Mutating a minibinder against a Vibrio cystatin domain protein

The target is a cystatin domain-containing protein from Vibrio caribbeanicus, and the binder is a helical miniprotein of 63 residues.

Target sequence: MKTSVIISIIASATLFGCSNAATSISNQKEQSYICQNKALAGGWSASDVTPEAKQAIALVIEKMGDDAELKRIDLVRIQIVSGMNYAVQFTLKNGEQWHAIVYRNLSNEYSIVEPAKLGILCQ

Starting binder sequence: GPLDPYSLAERINYLIYLYAKGDKAEADRLYARFSPGERRVFEEKYRVYERNGPENFEFPPDQ

Predicted complex (target, then binder):
Amino acid sequence: MKTSVIISIIASATLFGCSNAATSISNQKEQSYICQNKALAGGWSASDVTPEAKQAIALVIEKMGDDAELKRIDLVRIQIVSGMNYAVQFTLKNGEQWHAIVYRNLSNEYSIVEPAKLGILCQ
Amino acid sequence: GPLDPYSLAERINYLIYLYAKGDKAEADRLYARFSPGERRVFEEKYRVYERNGPENFEFPPDQ
């Protein structure tokens, strides 16, 4: 007839509150850095929708599953590293806006740095 | 490589600057030192530079 309810309530509340706040702050800093318009070597900069960016987005769409159909590429930002990083925003045919980060190394191999997340990249 | 005193981004921005100011002889010599993979990154960035202009670039001090 005894219950473990007291222990479960305390643990759940603490973890939920801390995790959400920390995650939100970190995401805001990353997006702000990616979206800055500073002319710095090795910083993020504006880009056209290049063939390379299209290939990066195609990888992201492939990993999202068969029901993800691209409608439009909204924004591409690039960063030179030992290769190229692509921060991309795109809209699916269901109207959802997503963003992701893809890395292309100097051997032209693409890999996902940050998988698709719902929402816009830059305010 | 990774022991180069200048990053790939710094070397690419300098190469773009050389072509943009018309110093083709020096630009071609620098381009020849890039690996095939590095040249692909430069060519992509140069196309972006041509479309978006210099306001998004930091050039060397003599600009």

The site on the target includes strand residues I78, I80, M84 and Y86, a loop stretch from K38 to D48, and the charged E52 and R104. The binder faces it mainly with its first and third helices. All structures and outcomes here are computed predictions of the interface, not measurements. Each mutant is made from, and compared with, the best design so far, called the working design.

Is E to L at position 58 a neutral change for binding? Prediction: No, it is highly detrimental. The binder's E58, in its fourth helix, rests against the target's A39. With leucine there, no reliable binding mode emerges, which the loss of so modest a contact does not explain.

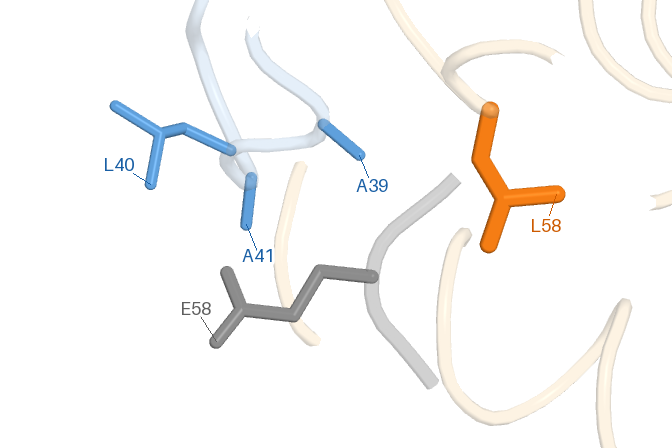
E to L at position 58 near the target's A39, L40 and A41, overlaid on the earlier pose, with the old side chain gray, the new one orange and target residues blue. Only one of the repeated predictions is pictured each time, with dashes for its possible hydrogen bonds; some don't hold up in repeat predictions, and the text doesn't count them.

Is the mutant with E to N at position 44 a poorer binder than the working design? Prediction: Yes, far poorer. From the third helix, the binder's E44 forms a salt bridge with the target's R104, hydrogen bonds to T50 and Y86, and lies against M84 and the like-charged E52. The mutant finds no dependable pose, probably because the shorter, uncharged asparagine cannot maintain this network.

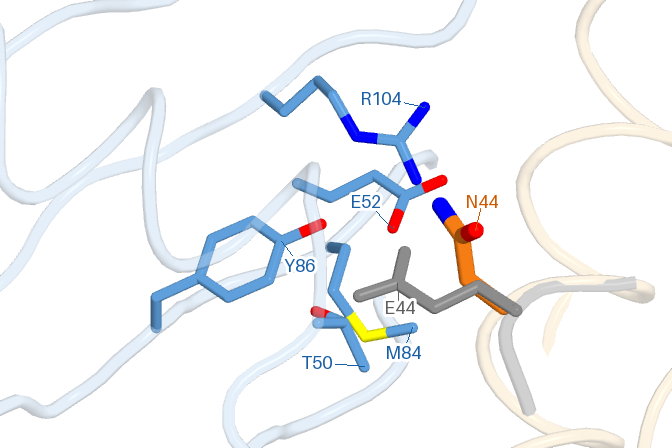
E to N at position 44, overlaid on the earlier pose, with the target's T50, E52, M84, Y86 and R104.

True or false: A to L at position 9 would cost the binder some binding. Prediction: True, much is lost. The binder's A9, in the first helix, fits against the target's A41 and I80. The mutant cannot be placed with confidence, suggesting that the gap has room for a methyl group but not for leucine.

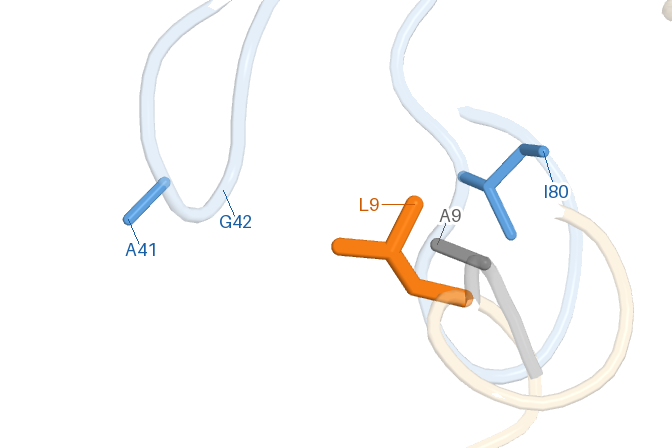
A to L at position 9, with the target's A41, G42 and I80.

Would a mutant with N to D at position 13 and F to M at position 59 bind less well than the working design? Prediction: No, it would bind better. Binder residue 13 only grazes the target's A41 before and after, and loop residue 59 has no consistent partner either way. The binder's E44 even loses its hydrogen bond to the target's T50. The contacts do not explain the gain, and neither mutation can be credited alone. Both are carried forward.

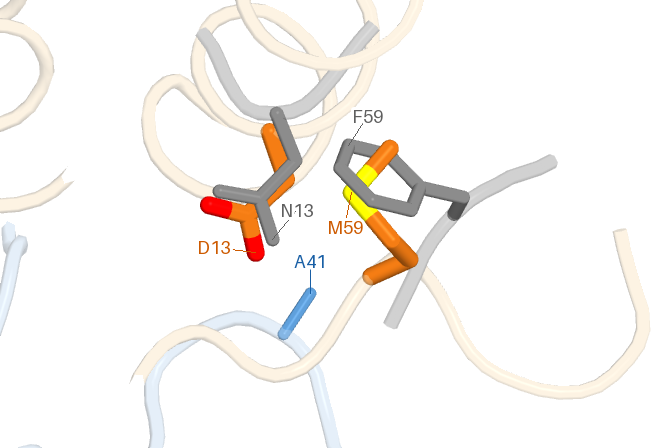
N to D at position 13 and F to M at position 59, with the target's A41.

Is V to L at position 41 neutral as far as binding goes? Prediction: No, it is strongly detrimental. The binder's V41, in the third helix, sits on the target's I80 and G83. Leucine keeps G83 and reaches M84 and L106 but leaves I80. Compact valine seems to fit this spot in a way that a longer side chain cannot.

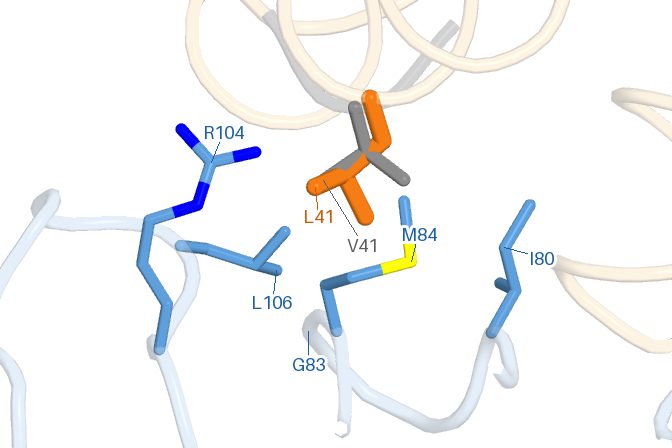
V to L at position 41, with the target's I80, G83, M84, R104 and L106.

Does V to A at position 48 make a poorer binder? Prediction: Yes, a much poorer one. The binder's V48 presses on the target's S47, whereas alanine only skims A46, S47 and I78. Elsewhere, the binder's D13 gains a hydrogen bond to the target's A41 backbone and its F57 meets A39, but these apparently cannot make up for the space left unfilled.

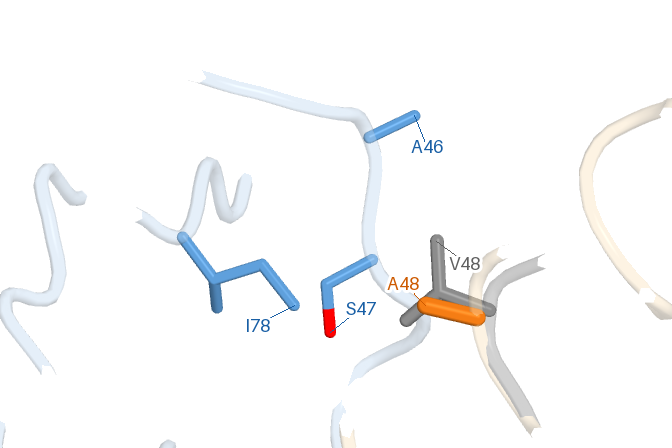
V to A at position 48, with the old binder overlaid on the new pose beside the target's A46, S47 and I78.

True or false: V to L at position 41 together with E to P at position 58 would cost some binding. Prediction: True, binding is lost. The binder's L41 again trades the target's I80 for M84 and L106, while residue 58 makes only glancing contact with the target's loop in either form. The drop is smaller than with L41 alone, so proline may soften it, though the contacts do not show how.

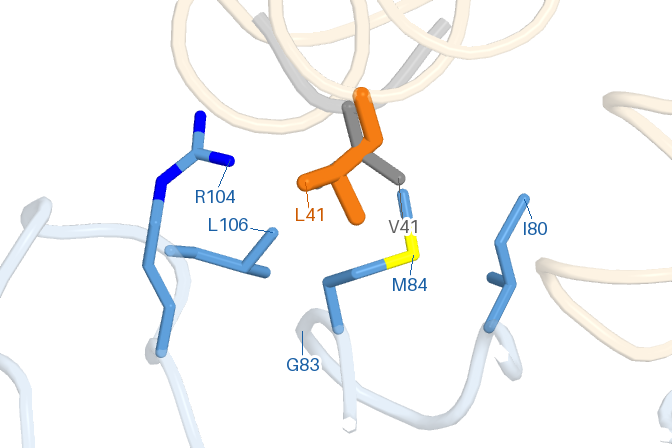
V to L at position 41 in the double mutant, with the target's I80, G83, M84, R104 and L106.

Would the mutant with L to V at position 8 bind less well? Prediction: Yes, far less well. The binder's L8, in the first helix, lies on the target's I80. With valine the binder shifts, and this position meets the target's S82 and L106 instead. Despite new contacts from the binder's D13 and V48, leucine's reach to I80 appears hard to replace.

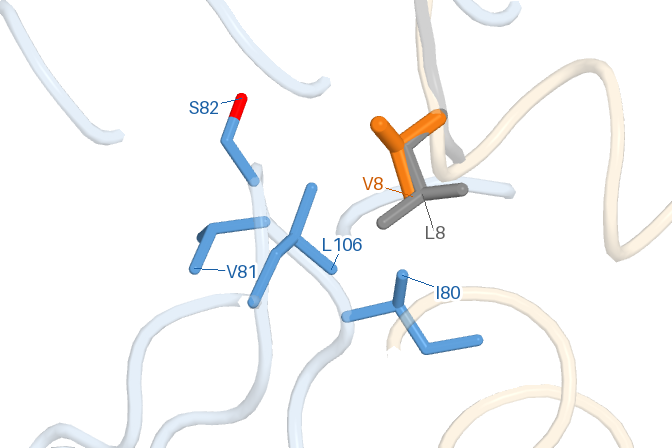
L to V at position 8, with the old binder overlaid on the new pose beside the target's I80, V81, S82 and L106.

Is R to Y at position 51 a neutral change? Prediction: No, it is very detrimental. The binder's R51, late in the third helix, forms a salt bridge with the target's D48. Tyrosine still touches D48 but has no positive charge to offer. That loss likely outweighs the gains elsewhere, which include hydrogen bonds to the target's T50 and the backbone of A46.

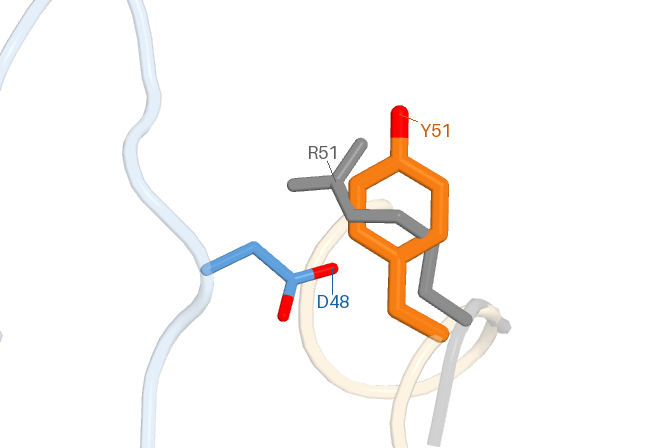
R to Y at position 51, with the old binder overlaid on the new pose beside the target's D48.

Is the mutant with E to R at position 10 a poorer binder? Prediction: No, an equivalent one. The binder's E10 leans on the target's A41, and arginine just brushes it. Neither forms a salt bridge with the target, which may be why reversing the charge matters so little. The working design keeps E10.

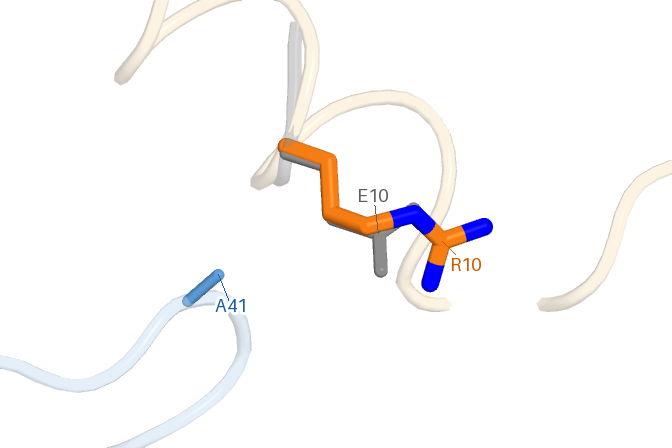
E to R at position 10, with the target's A41.

True or false: K to Y at position 45 would cost the binder some binding. Prediction: False; it gains binding. The binder's K45, in the third helix, lies on the target's I80. Tyrosine spans I78, I80 and M84 and hydrogen bonds to the target's K38, so its broad ring plausibly covers this hydrophobic patch better. The binder's D13 also gains a salt bridge with K38, while its V48 and F57 settle on the target's I78 and S45, respectively. Y45 joins the working design.

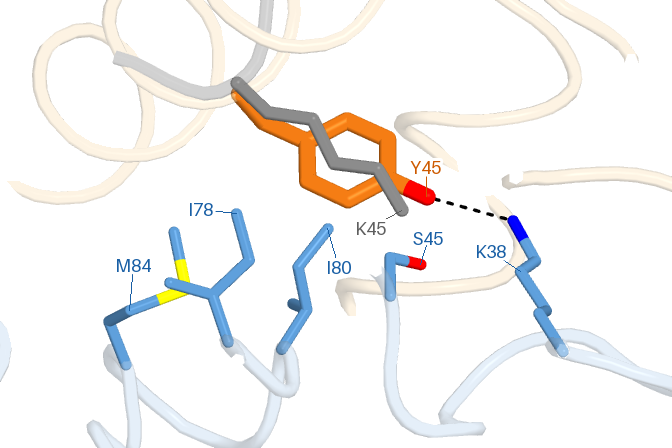
K to Y at position 45, with the target's K38, S45, I78, I80 and M84.

Would a mutant with F to K at position 57 and M to L at position 59 bind less well? Prediction: Yes, much less well. The binder's F57 rests on the target's S45, whereas lysine hardly reaches A39. The binder's L59 picks up contact with A39, but its Y45 comes away from the target's I78 and M84. Weaker hydrophobic packing may be the cause, though the two mutations cannot be separated.

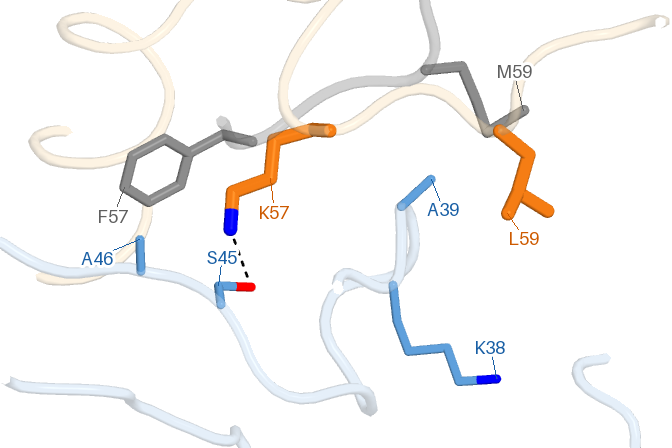
F to K at position 57 and M to L at position 59, with the target's K38, A39, S45 and A46.

Is Y to D at position 45 combined with E to N at position 58 neutral for binding? Prediction: No, it is severely detrimental. No trustworthy pose results. The binder's Y45 covers the target's I78, I80 and M84, while its E58 scarcely meets K38. A short, charged aspartate should suit that greasy patch poorly, but position 58 may contribute, since leucine there is also disruptive.

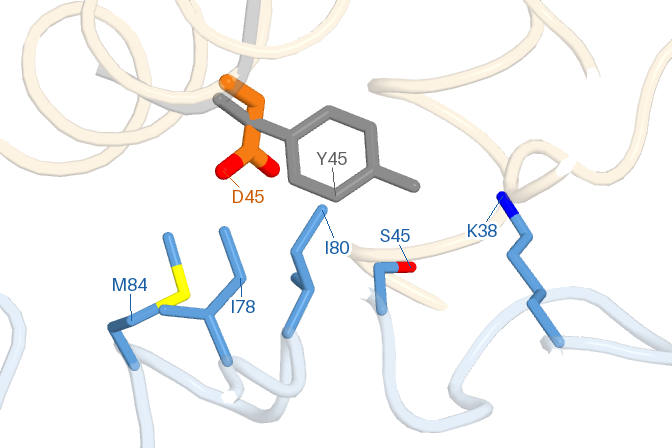
Y to D at position 45, overlaid on the earlier pose, with the target's K38, S45, I78, I80 and M84.

Is the mutant with D to R at position 13 and V to T at position 41 a poorer binder? Prediction: Yes, far poorer. The binder's R13 lies on the target's A41 and gives up aspartate's salt bridge with K38, and the binder's Y45 loses its hydrogen bond to that lysine. Threonine, similar to valine in shape but more polar, keeps the target's G83 and loses I80. Either mutation could be responsible.

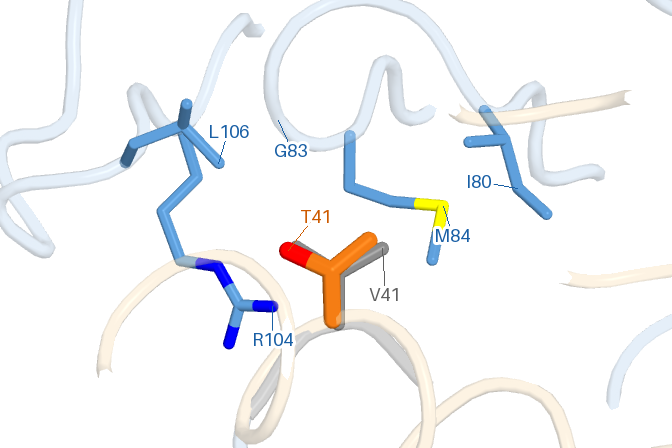
V to T at position 41 in the double mutant, with the target's I80, G83, M84, R104 and L106.

True or false: Y to F at position 49 would cost some binding. Prediction: True, binding is lost. Neither ring makes lasting contact with the target from this third-helix position. Yet the binder's E10 and F57 leave the target's A41 and S45, respectively, while its D13 meets A41. The effect seems indirect, perhaps because the hydroxyl helps hold the binder's shape.

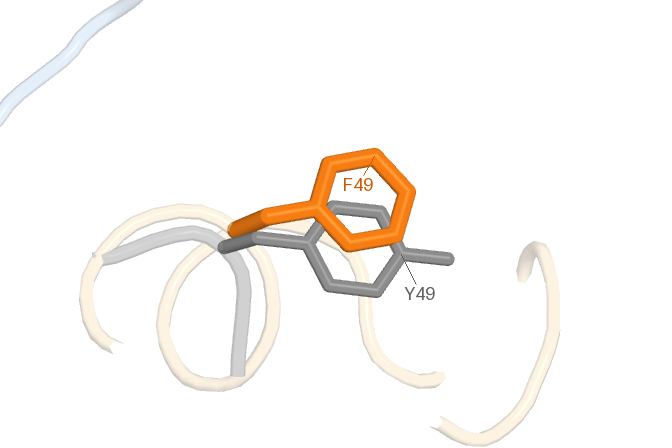
Y to F at position 49, with no target residue near enough to draw.

Would the mutant with N to L at position 52 bind less well? Prediction: No, it would bind better. The binder's N52 only grazes the target's A46, S47 and D48, whereas leucine sits firmly on A46 and S47. Backbone hydrogen bonds also form from the binder's F57 to the target's A46 and from its E58 to the target's K38, although the binder's Y45 loses its bond to K38. Leucine may help seat the neighboring fourth helix against this loop, and it is carried forward.

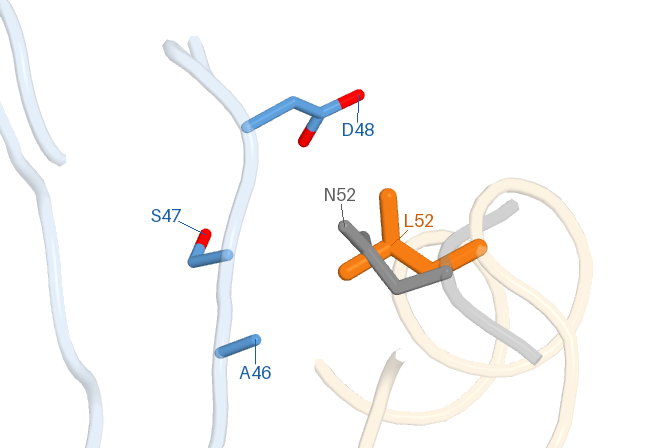
N to L at position 52, with the target's A46, S47 and D48.

Is E to L at position 44 a neutral change? Prediction: No, it is highly detrimental. As with asparagine, no convincing pose is found. Leucine could in principle pack on the target's M84 and Y86, but it cannot pair with R104 or hydrogen bond to Y86. Together, the two mutants suggest that glutamate's charge and reach outweigh any repulsion from the target's E52.

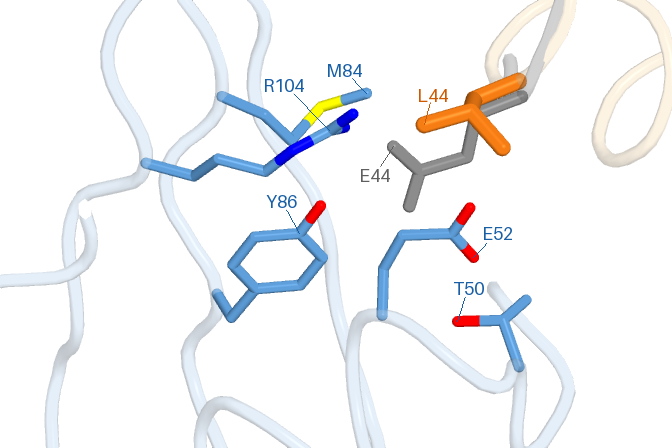
E to L at position 44, overlaid on the earlier pose, with the target's T50, E52, M84, Y86 and R104.

Does Y to T at position 45 make a poorer binder? Prediction: Yes, a poorer one. In the working design, the binder's Y45 hydrogen bonds to the target's S45 and covers I78, I80 and M84. Threonine retains only I80, and the binder shifts. Its F57 and M59 find the target's L40, but the salt bridge to K38 and other contacts disappear. Threonine looks too small for the patch.

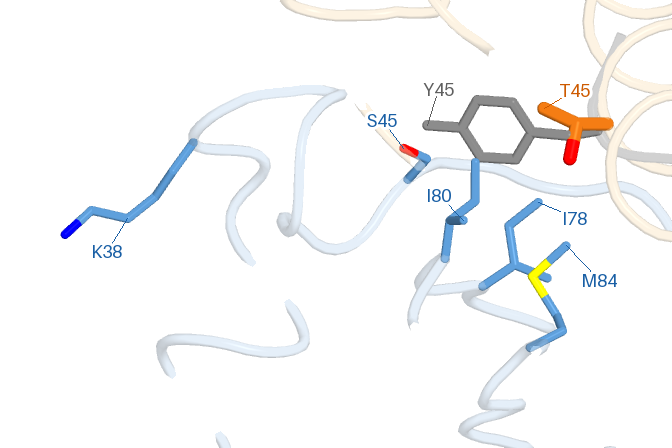
Y to T at position 45, with the target's K38, S45, I78, I80 and M84.

True or false: L to Y at position 8 would cost some binding. Prediction: True, a great deal is lost. Tyrosine leaves the target's I80 for V81, S82 and L106. The binder's V41 also loses I80, and both the salt bridge to the target's K38 and the backbone bond to A46 break. Since the smaller valine also misses I80, this position appears to need leucine's particular size and shape.

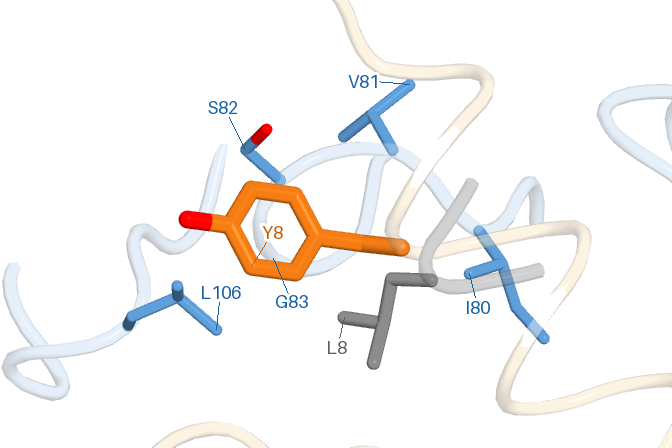
L to Y at position 8, with the target's I80, V81, S82, G83 and L106.

The best design overall carries N to D at position 13, K to Y at position 45, N to L at position 52 and F to M at position 59. It is predicted to bind far better than the starting design, with a confidently modelled interface.

Final binder sequence: GPLDPYSLAERIDYLIYLYAKGDKAEADRLYARFSPGERRVFEEYYRVYERLGPENFEMPPDQ

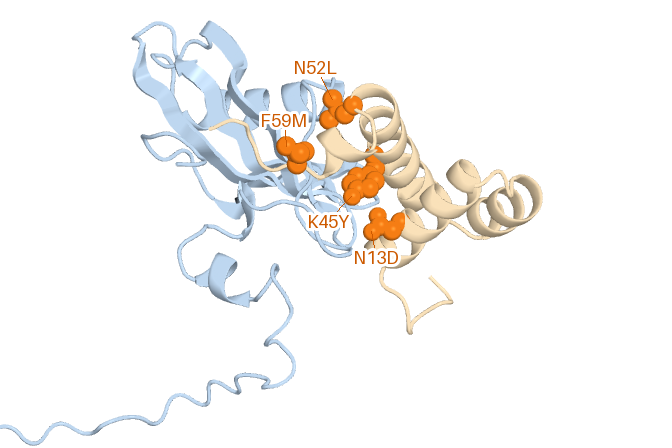
The final complex, with the target pale blue, the binder pale orange and the side chains that differ from the start shown as orange spheres.

What does this target want from a binder? The predictions favor close hydrophobic packing around the target's I80, supplied by the binder's L8, A9, I12 and V41, with a tyrosine at position 45 extending the cover to I78 and M84. They also favor valine at 48 and leucine at 52 against the target's loop at A46 and S47. Around this core, they favor the binder's E44 paired with the target's R104 and its R51 with the target's D48. An aspartate at binder position 13 also pairs with the target's K38, though its contribution is never isolated.

The predictions argue against resizing binder positions 8, 9 and 41, shrinking 45 or 48, or removing the charge at 44 or 51. Position 10 tolerates a charge reversal, but the results at 49 and 58 warn that a residue with little or no target contact is not necessarily free to change.